# Fitting a nanobody to the helices and strands of an RRM domain

A surface that mixes oily side chains with polar groups poses a chemical problem: a binder has to cover the grease without stranding hydrogen-bonding groups away from water. Our site, built from helices, strands and loops, is one such surface. It belongs to a vertebrate protein containing an RNA recognition motif (RRM), and the binder is a 119-residue nanobody.

Every structure and binding outcome here comes from computation, with nothing measured.

Target sequence: LASTIVQVTNLSSAVSSEQMRTLFAFLGDIEELRLYPPDNTPLSFSSKVCYVKYREPSSVGVAQHLTNTVFIDRALIVVPCFLQPTVL

Starting nanobody: QVKLQESGGGLVQPGESLTLSCAVSVRDFSDYMVGWYRQAPGKQREMVASILSEDLILYLDSVKGRFTVSRDNTKNTVKLQMNSLKPEDTAIYYCNAGSPGSSRYDKYWGQGTQVTVSS

Numbering runs sequentially along each chain, without an antibody scheme. Mutations are always in the nanobody, and target residues are marked as such. Each candidate is made from and compared with the parent, the best design so far.

## CDR2 and the target face

Problem: L52 in CDR2 rests against target F26, on a helix. What is the expected binding outcome of L52V?

Solution: Probably much weaker binding, with no reliable pose. Valine has less reach than leucine, but that one contact does not explain so large a drop.

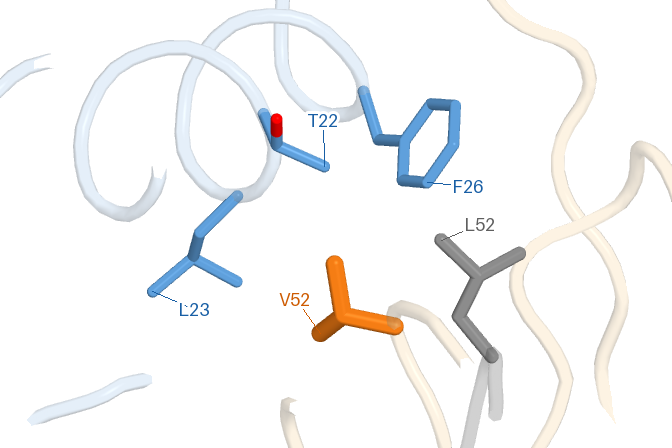
L52V beside target T22, L23 and F26, with the old side chain gray, the new one orange and target residues blue. Throughout, dashed lines are the polar contacts of just the one model drawn; the discussion ignores those that don't recur across predictions.

Problem: Y59 in CDR2 makes a backbone-to-backbone hydrogen bond with target V70, while D106 in CDR3 has no lasting contact. Should we prioritize Y59Q+D106R?

Solution: Yes, predicted binding rises, and this becomes the parent. Q59 keeps the bond and R106 reaches target H65, although framework M47 and L60 lose contacts. The longer arginine may help, but neither mutation is tested alone.

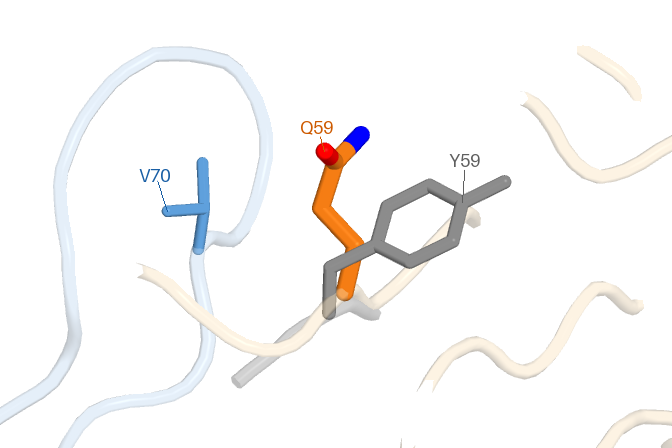
Y59Q beside target V70.

Problem: L58 in CDR2 nestles among target L23, L66 and F71. Would you expect L58V to destabilise the complex?

Solution: Yes, severely, according to the prediction, which finds no convincing pose. Valine is one carbon shorter and probably fills this hydrophobic patch less well.

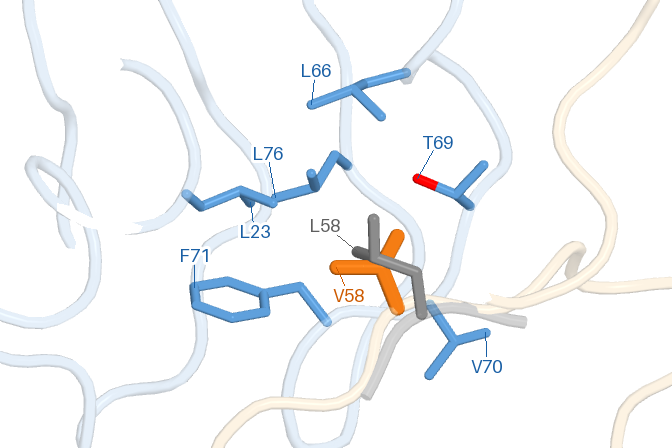
L58V among target L23, L66, T69 and F71.

## CDR3 and the end of a helix

Problem: In CDR3, P100 leans on target F26, and G101 hydrogen-bonds to the backbone of target A25 and F26. How is binding expected to respond to P100M+G101I?

Solution: It probably falls sharply, and the model cannot settle on a pose. Isoleucine may crowd a close backbone approach, though either mutation could be responsible.

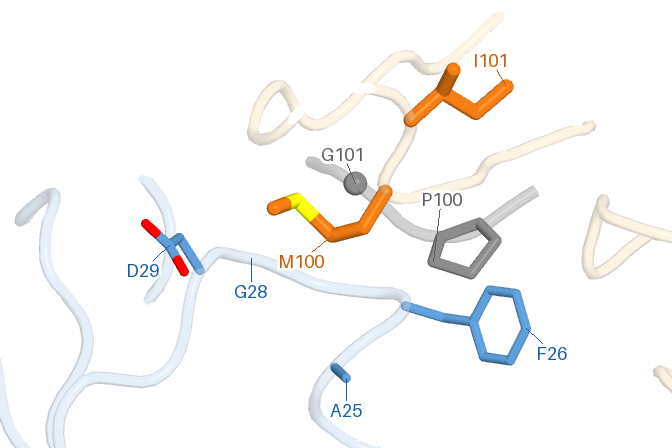
P100M+G101I near target A25, F26, G28 and D29.

Problem: L52 still sits on target F26. In CDR3, S99 grazes that ring, and S102 brushes target F26, L27, G28 and S59. Is L52V+S99P+S102N worth prioritizing?

Solution: Yes, modelled binding improves, and all three carry forward. V52 holds target F26, while P99 and N102 touch only lightly. Framework Y37 and M47 gain contacts with target H65, L66 and T69, as Y105 loses its packing. Proline may stiffen the loop, but no single mutation can take the credit. The effect of L52V evidently depends on its surroundings.

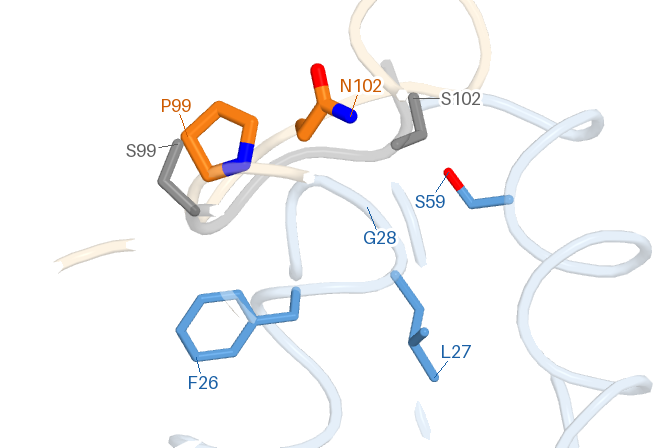
S99P and S102N near target F26, L27, G28 and S59.

Problem: L58 now contacts target L23, L66, T69 and F71. P100 lies on target F26, and N102 skims target L27 and G28. Would L58V+P100L+N102S destabilise the complex?

Solution: Yes, it is likely destabilised. L100 adds target A25 and S102 bonds to the backbone of target G28, but V58 loses target T69. The cost of L58V alone makes it a plausible culprit, though unproven here.

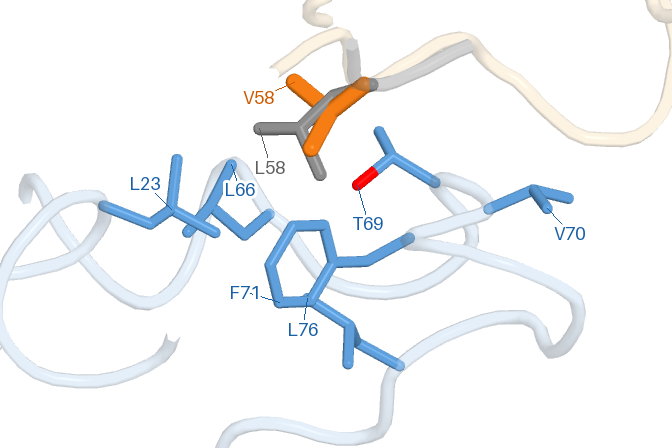
L58V facing target L23, L66, T69 and F71.

## CDR2 between helix and strand

Problem: Q59 pairs its backbone with that of target V70, on a strand. What binding outcome should we expect from Q59H?

Solution: Probably a steep loss, with no dependable pose. Tyrosine and glutamine both support this bond, which needs no side chain, so the contacts leave the result unexplained.

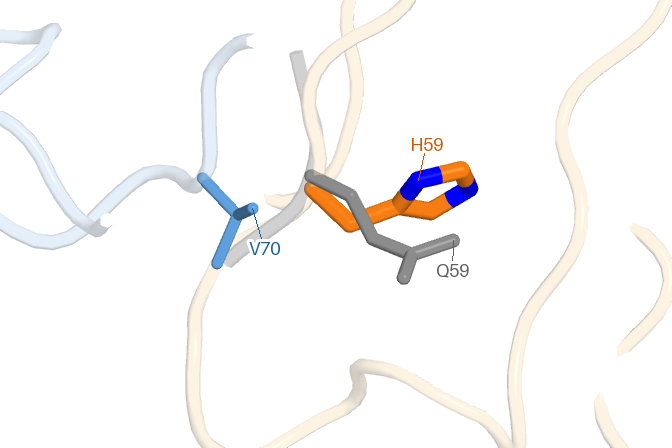
Q59H, overlaid on the parent's pose, beside target V70.

Problem: L56 in CDR2 lies against target T22 and F71. Should L56I be a priority?

Solution: Yes, computed binding rises, making this the parent. I56 adds target Q19 and L23, D55 gains a backbone hydrogen bond to target Q19, and Y105 regains target L27 and V62. Y37, M47 and L58 each shed a contact. Branching nearer the backbone seems to suit the space between target helix and strand.

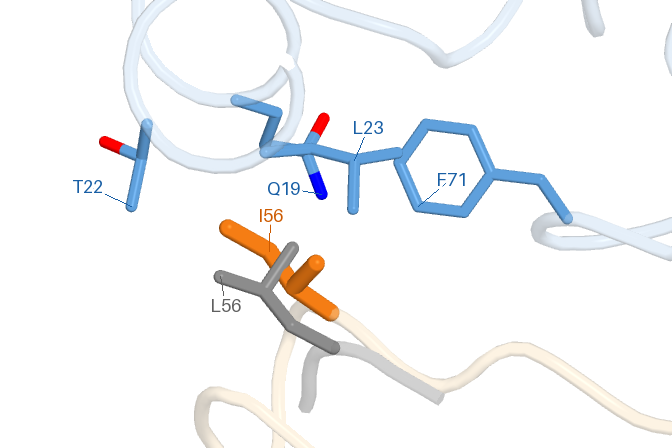
L56I among target Q19, T22, L23 and F71.

Problem: I56 now touches target Q19, T22, L23 and F71. Would you expect I56T to weaken the complex?

Solution: Yes, the predicted weakening is large. The pose shifts, T56 keeps no steady contact, and D55, N102 and Y105 lose interactions too. Threonine branches similarly but is smaller and polar, suggesting that this spot needs hydrophobic bulk as well as shape.

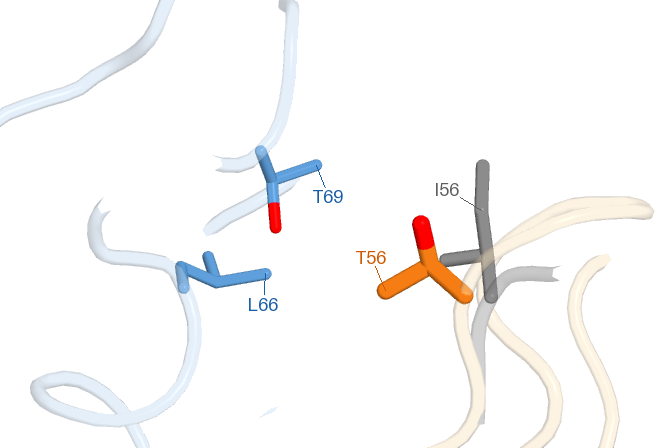
I56T, with the parent overlaid on the new pose, near target L66 and T69.

## The three loops around the target helix

Problem: D31 and Y32 in CDR1 only graze target F26, while D55 in CDR2 has its backbone hydrogen bond to target Q19. What is the expected outcome of D31P+Y32N+D55I?

Solution: Probably far poorer binding, without a credible pose. Proline could distort CDR1, or isoleucine could sit badly beside a polar partner, but the effects cannot be separated.

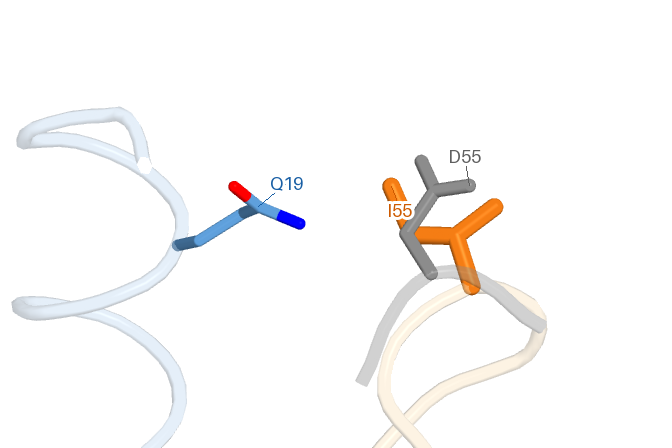
D55I, overlaid on the parent's pose, beside target Q19.

Problem: P100 contacts just target F26. Should we put P100K forward?

Solution: Yes, predicted binding increases, and it becomes the parent. K100 covers target A25 and F26, and Y105 adds target H65. Lysine's carbon chain can lie on a nonpolar surface while its charge presumably stays in water. L100 reached the same pair in a weaker candidate, so those contacts alone guarantee nothing.

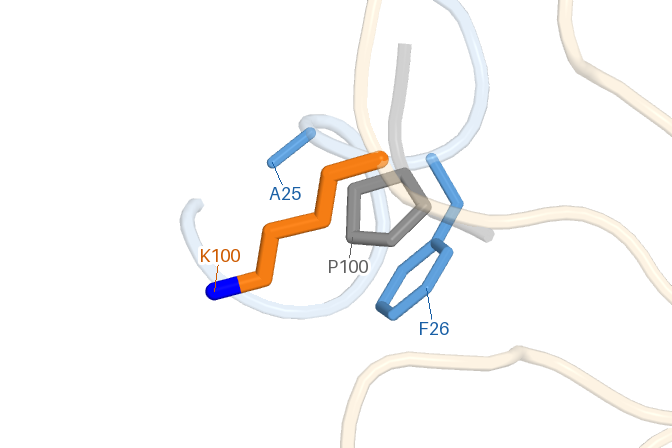
P100K against target A25 and F26.

Problem: I57 in CDR2 makes glancing contact with target V70, F71 and I72. Is I57L likely to destabilise the complex?

Solution: Yes, modelled stability drops. L57 no longer brushes target I72, and K100 loses target A25. Isoleucine may better support the local backbone, but such faint contacts explain little.

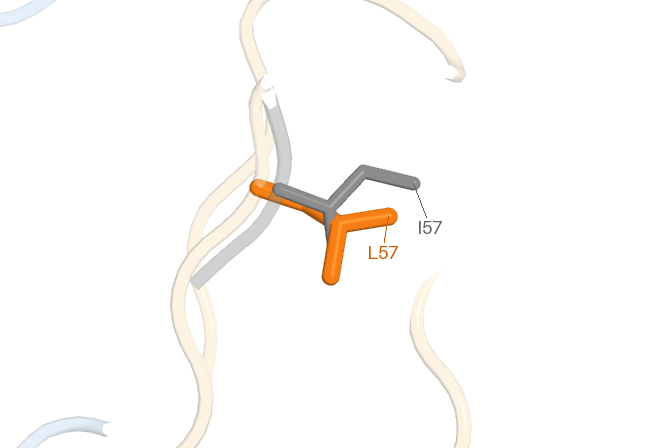
I57L, with no target residue near enough to be drawn.

Problem: M33 in CDR1 sits against target L23 and F26. What should M33L do to binding?

Solution: Probably little, so the parent stays. L33 keeps target F26 and gives up target L23, which suggests that either hydrophobic residue covers enough.

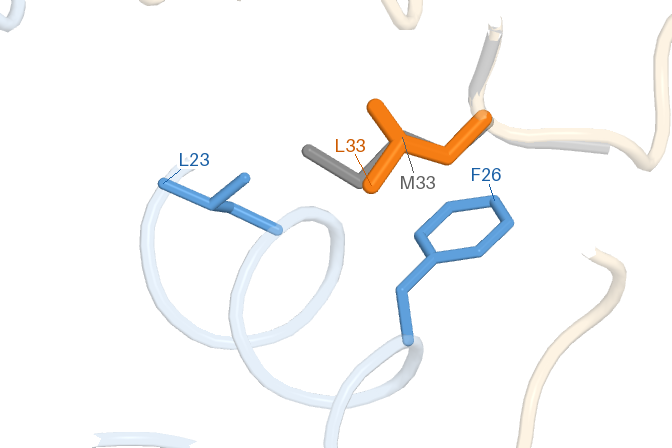
M33L beside target L23 and F26.

## CDR3 and the surrounding interface

Problem: G101 makes a backbone-to-backbone hydrogen bond with target A25. Does G101F deserve priority?

Solution: No, predicted binding falls heavily and no pose is trustworthy. Glycine probably permits a close approach or backbone bend that a bulky residue cannot, which would also fit the candidate containing G101I.

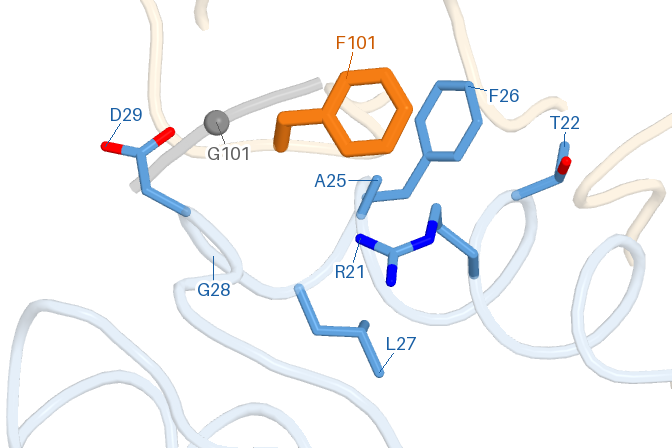
G101F, overlaid on the parent's pose, near target A25, F26, L27 and G28.

Problem: N102 now touches target E56 and hydrogen-bonds to target S59. Would you expect N102D to destabilise the complex?

Solution: No, stability likely stays about the same, and the parent is kept. D102 retains that bond, adds another to the backbone of target D29 and forms a salt bridge with target R55. It also sits near the negative charges of target D29 and E56, so attraction and repulsion may cancel.

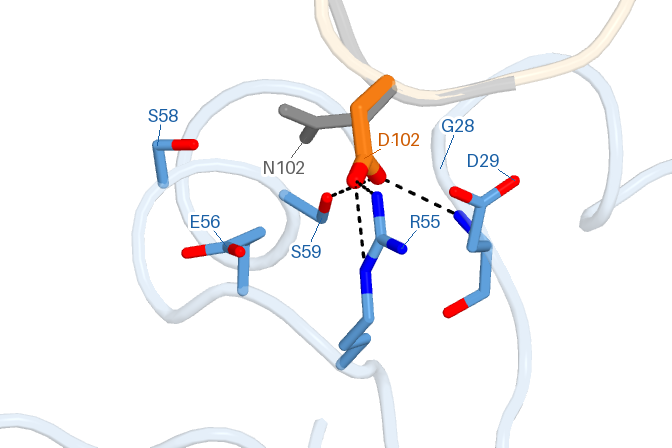
N102D among target D29, R55, E56 and S59.

Problem: Y105 in CDR3 spans target L27, V62 and H65. What is the expected binding outcome of Y105I?

Solution: Probably diminished binding. I105 merely skims target V62. D61 gains a backbone bond with target N68, but D55 and I56 lose target Q19, and N102 loses its bond to target S59. Isoleucine apparently lacks the ring's reach.

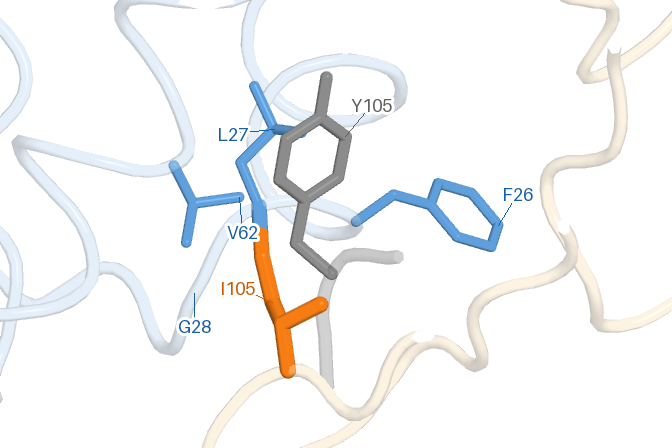
Y105I, with the parent overlaid on the new pose, near target F26, L27 and V62.

Problem: D55 and G101 make backbone hydrogen bonds to target Q19 and A25 respectively, and Y105 covers target L27, V62 and H65. Should we prioritize D55G+G101K+Y105W?

Solution: No, computed binding drops steeply, leaving no reliable pose. Losing G101 could be enough, so this says little about tryptophan at 105.

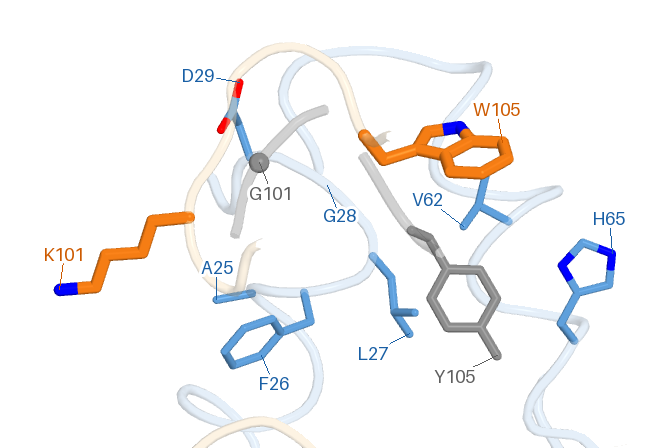
G101K and Y105W, overlaid on the parent's pose, near target A25, F26, L27, V62 and H65.

Problem: Y32 and CDR3's G98 lightly touch target F26, while L58 fits against target L23, L66 and F71. Would Y32F+L58Y+G98M destabilise the complex?

Solution: Yes, the predicted loss is large, and the pose is unresolved. Tyrosine may overfill leucine's place, or methionine may strain CDR3, but no candidate isolates either.

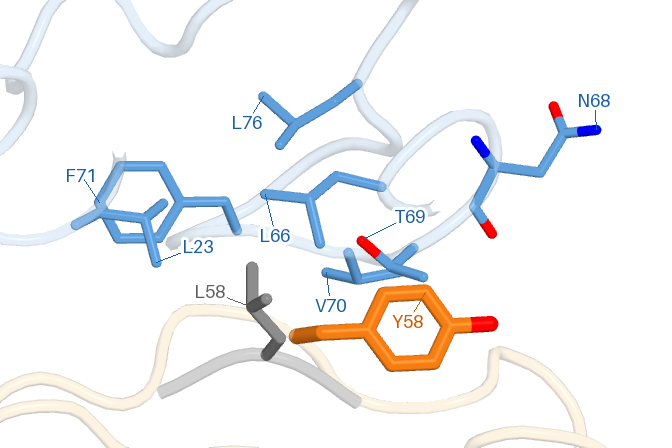
L58Y, overlaid on the parent's pose, among target L23, L66, T69 and F71.

## What this target wants

The best design is the P100K candidate, carrying L52V+L56I+Y59Q+S99P+P100K+S102N+D106R. It has a confidently modelled interface and is predicted to bind far better than the start.

Final nanobody: QVKLQESGGGLVQPGESLTLSCAVSVRDFSDYMVGWYRQAPGKQREMVASIVSEDIILQLDSVKGRFTVSRDNTKNTVKLQMNSLKPEDTAIYYCNAGPKGNSRYRKYWGQGTQVTVSS

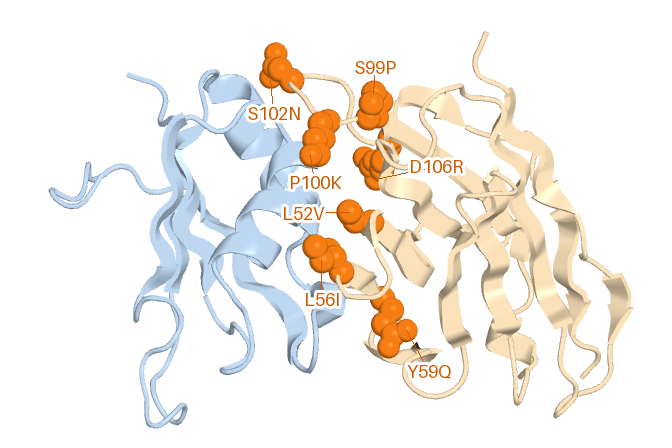
The final complex, with the target pale blue, the nanobody pale orange and mutated side chains as orange spheres.

The predictions favor well-fitted hydrophobic side chains over target L23, L66 and F71, with isoleucine at binder position 56 and leucine at 58. Around target F26, they favor lysine at 100 and accept methionine or leucine at 33, with valine at 52 in this background. Tyrosine at 105 covers target L27, V62 and H65, the last shared with R106.

Backbone hydrogen bonds complete the modelled interface: D55 to target Q19, Q59 to target V70 and G101 to target A25. At 102, asparagine and aspartate serve about equally.

The predictions argue against replacing G101, shortening L58, making 56 small and polar, or swapping the ring at 105 for isoleucine. They also disfavor histidine at 59 and leucine at 57, for reasons the contacts leave open.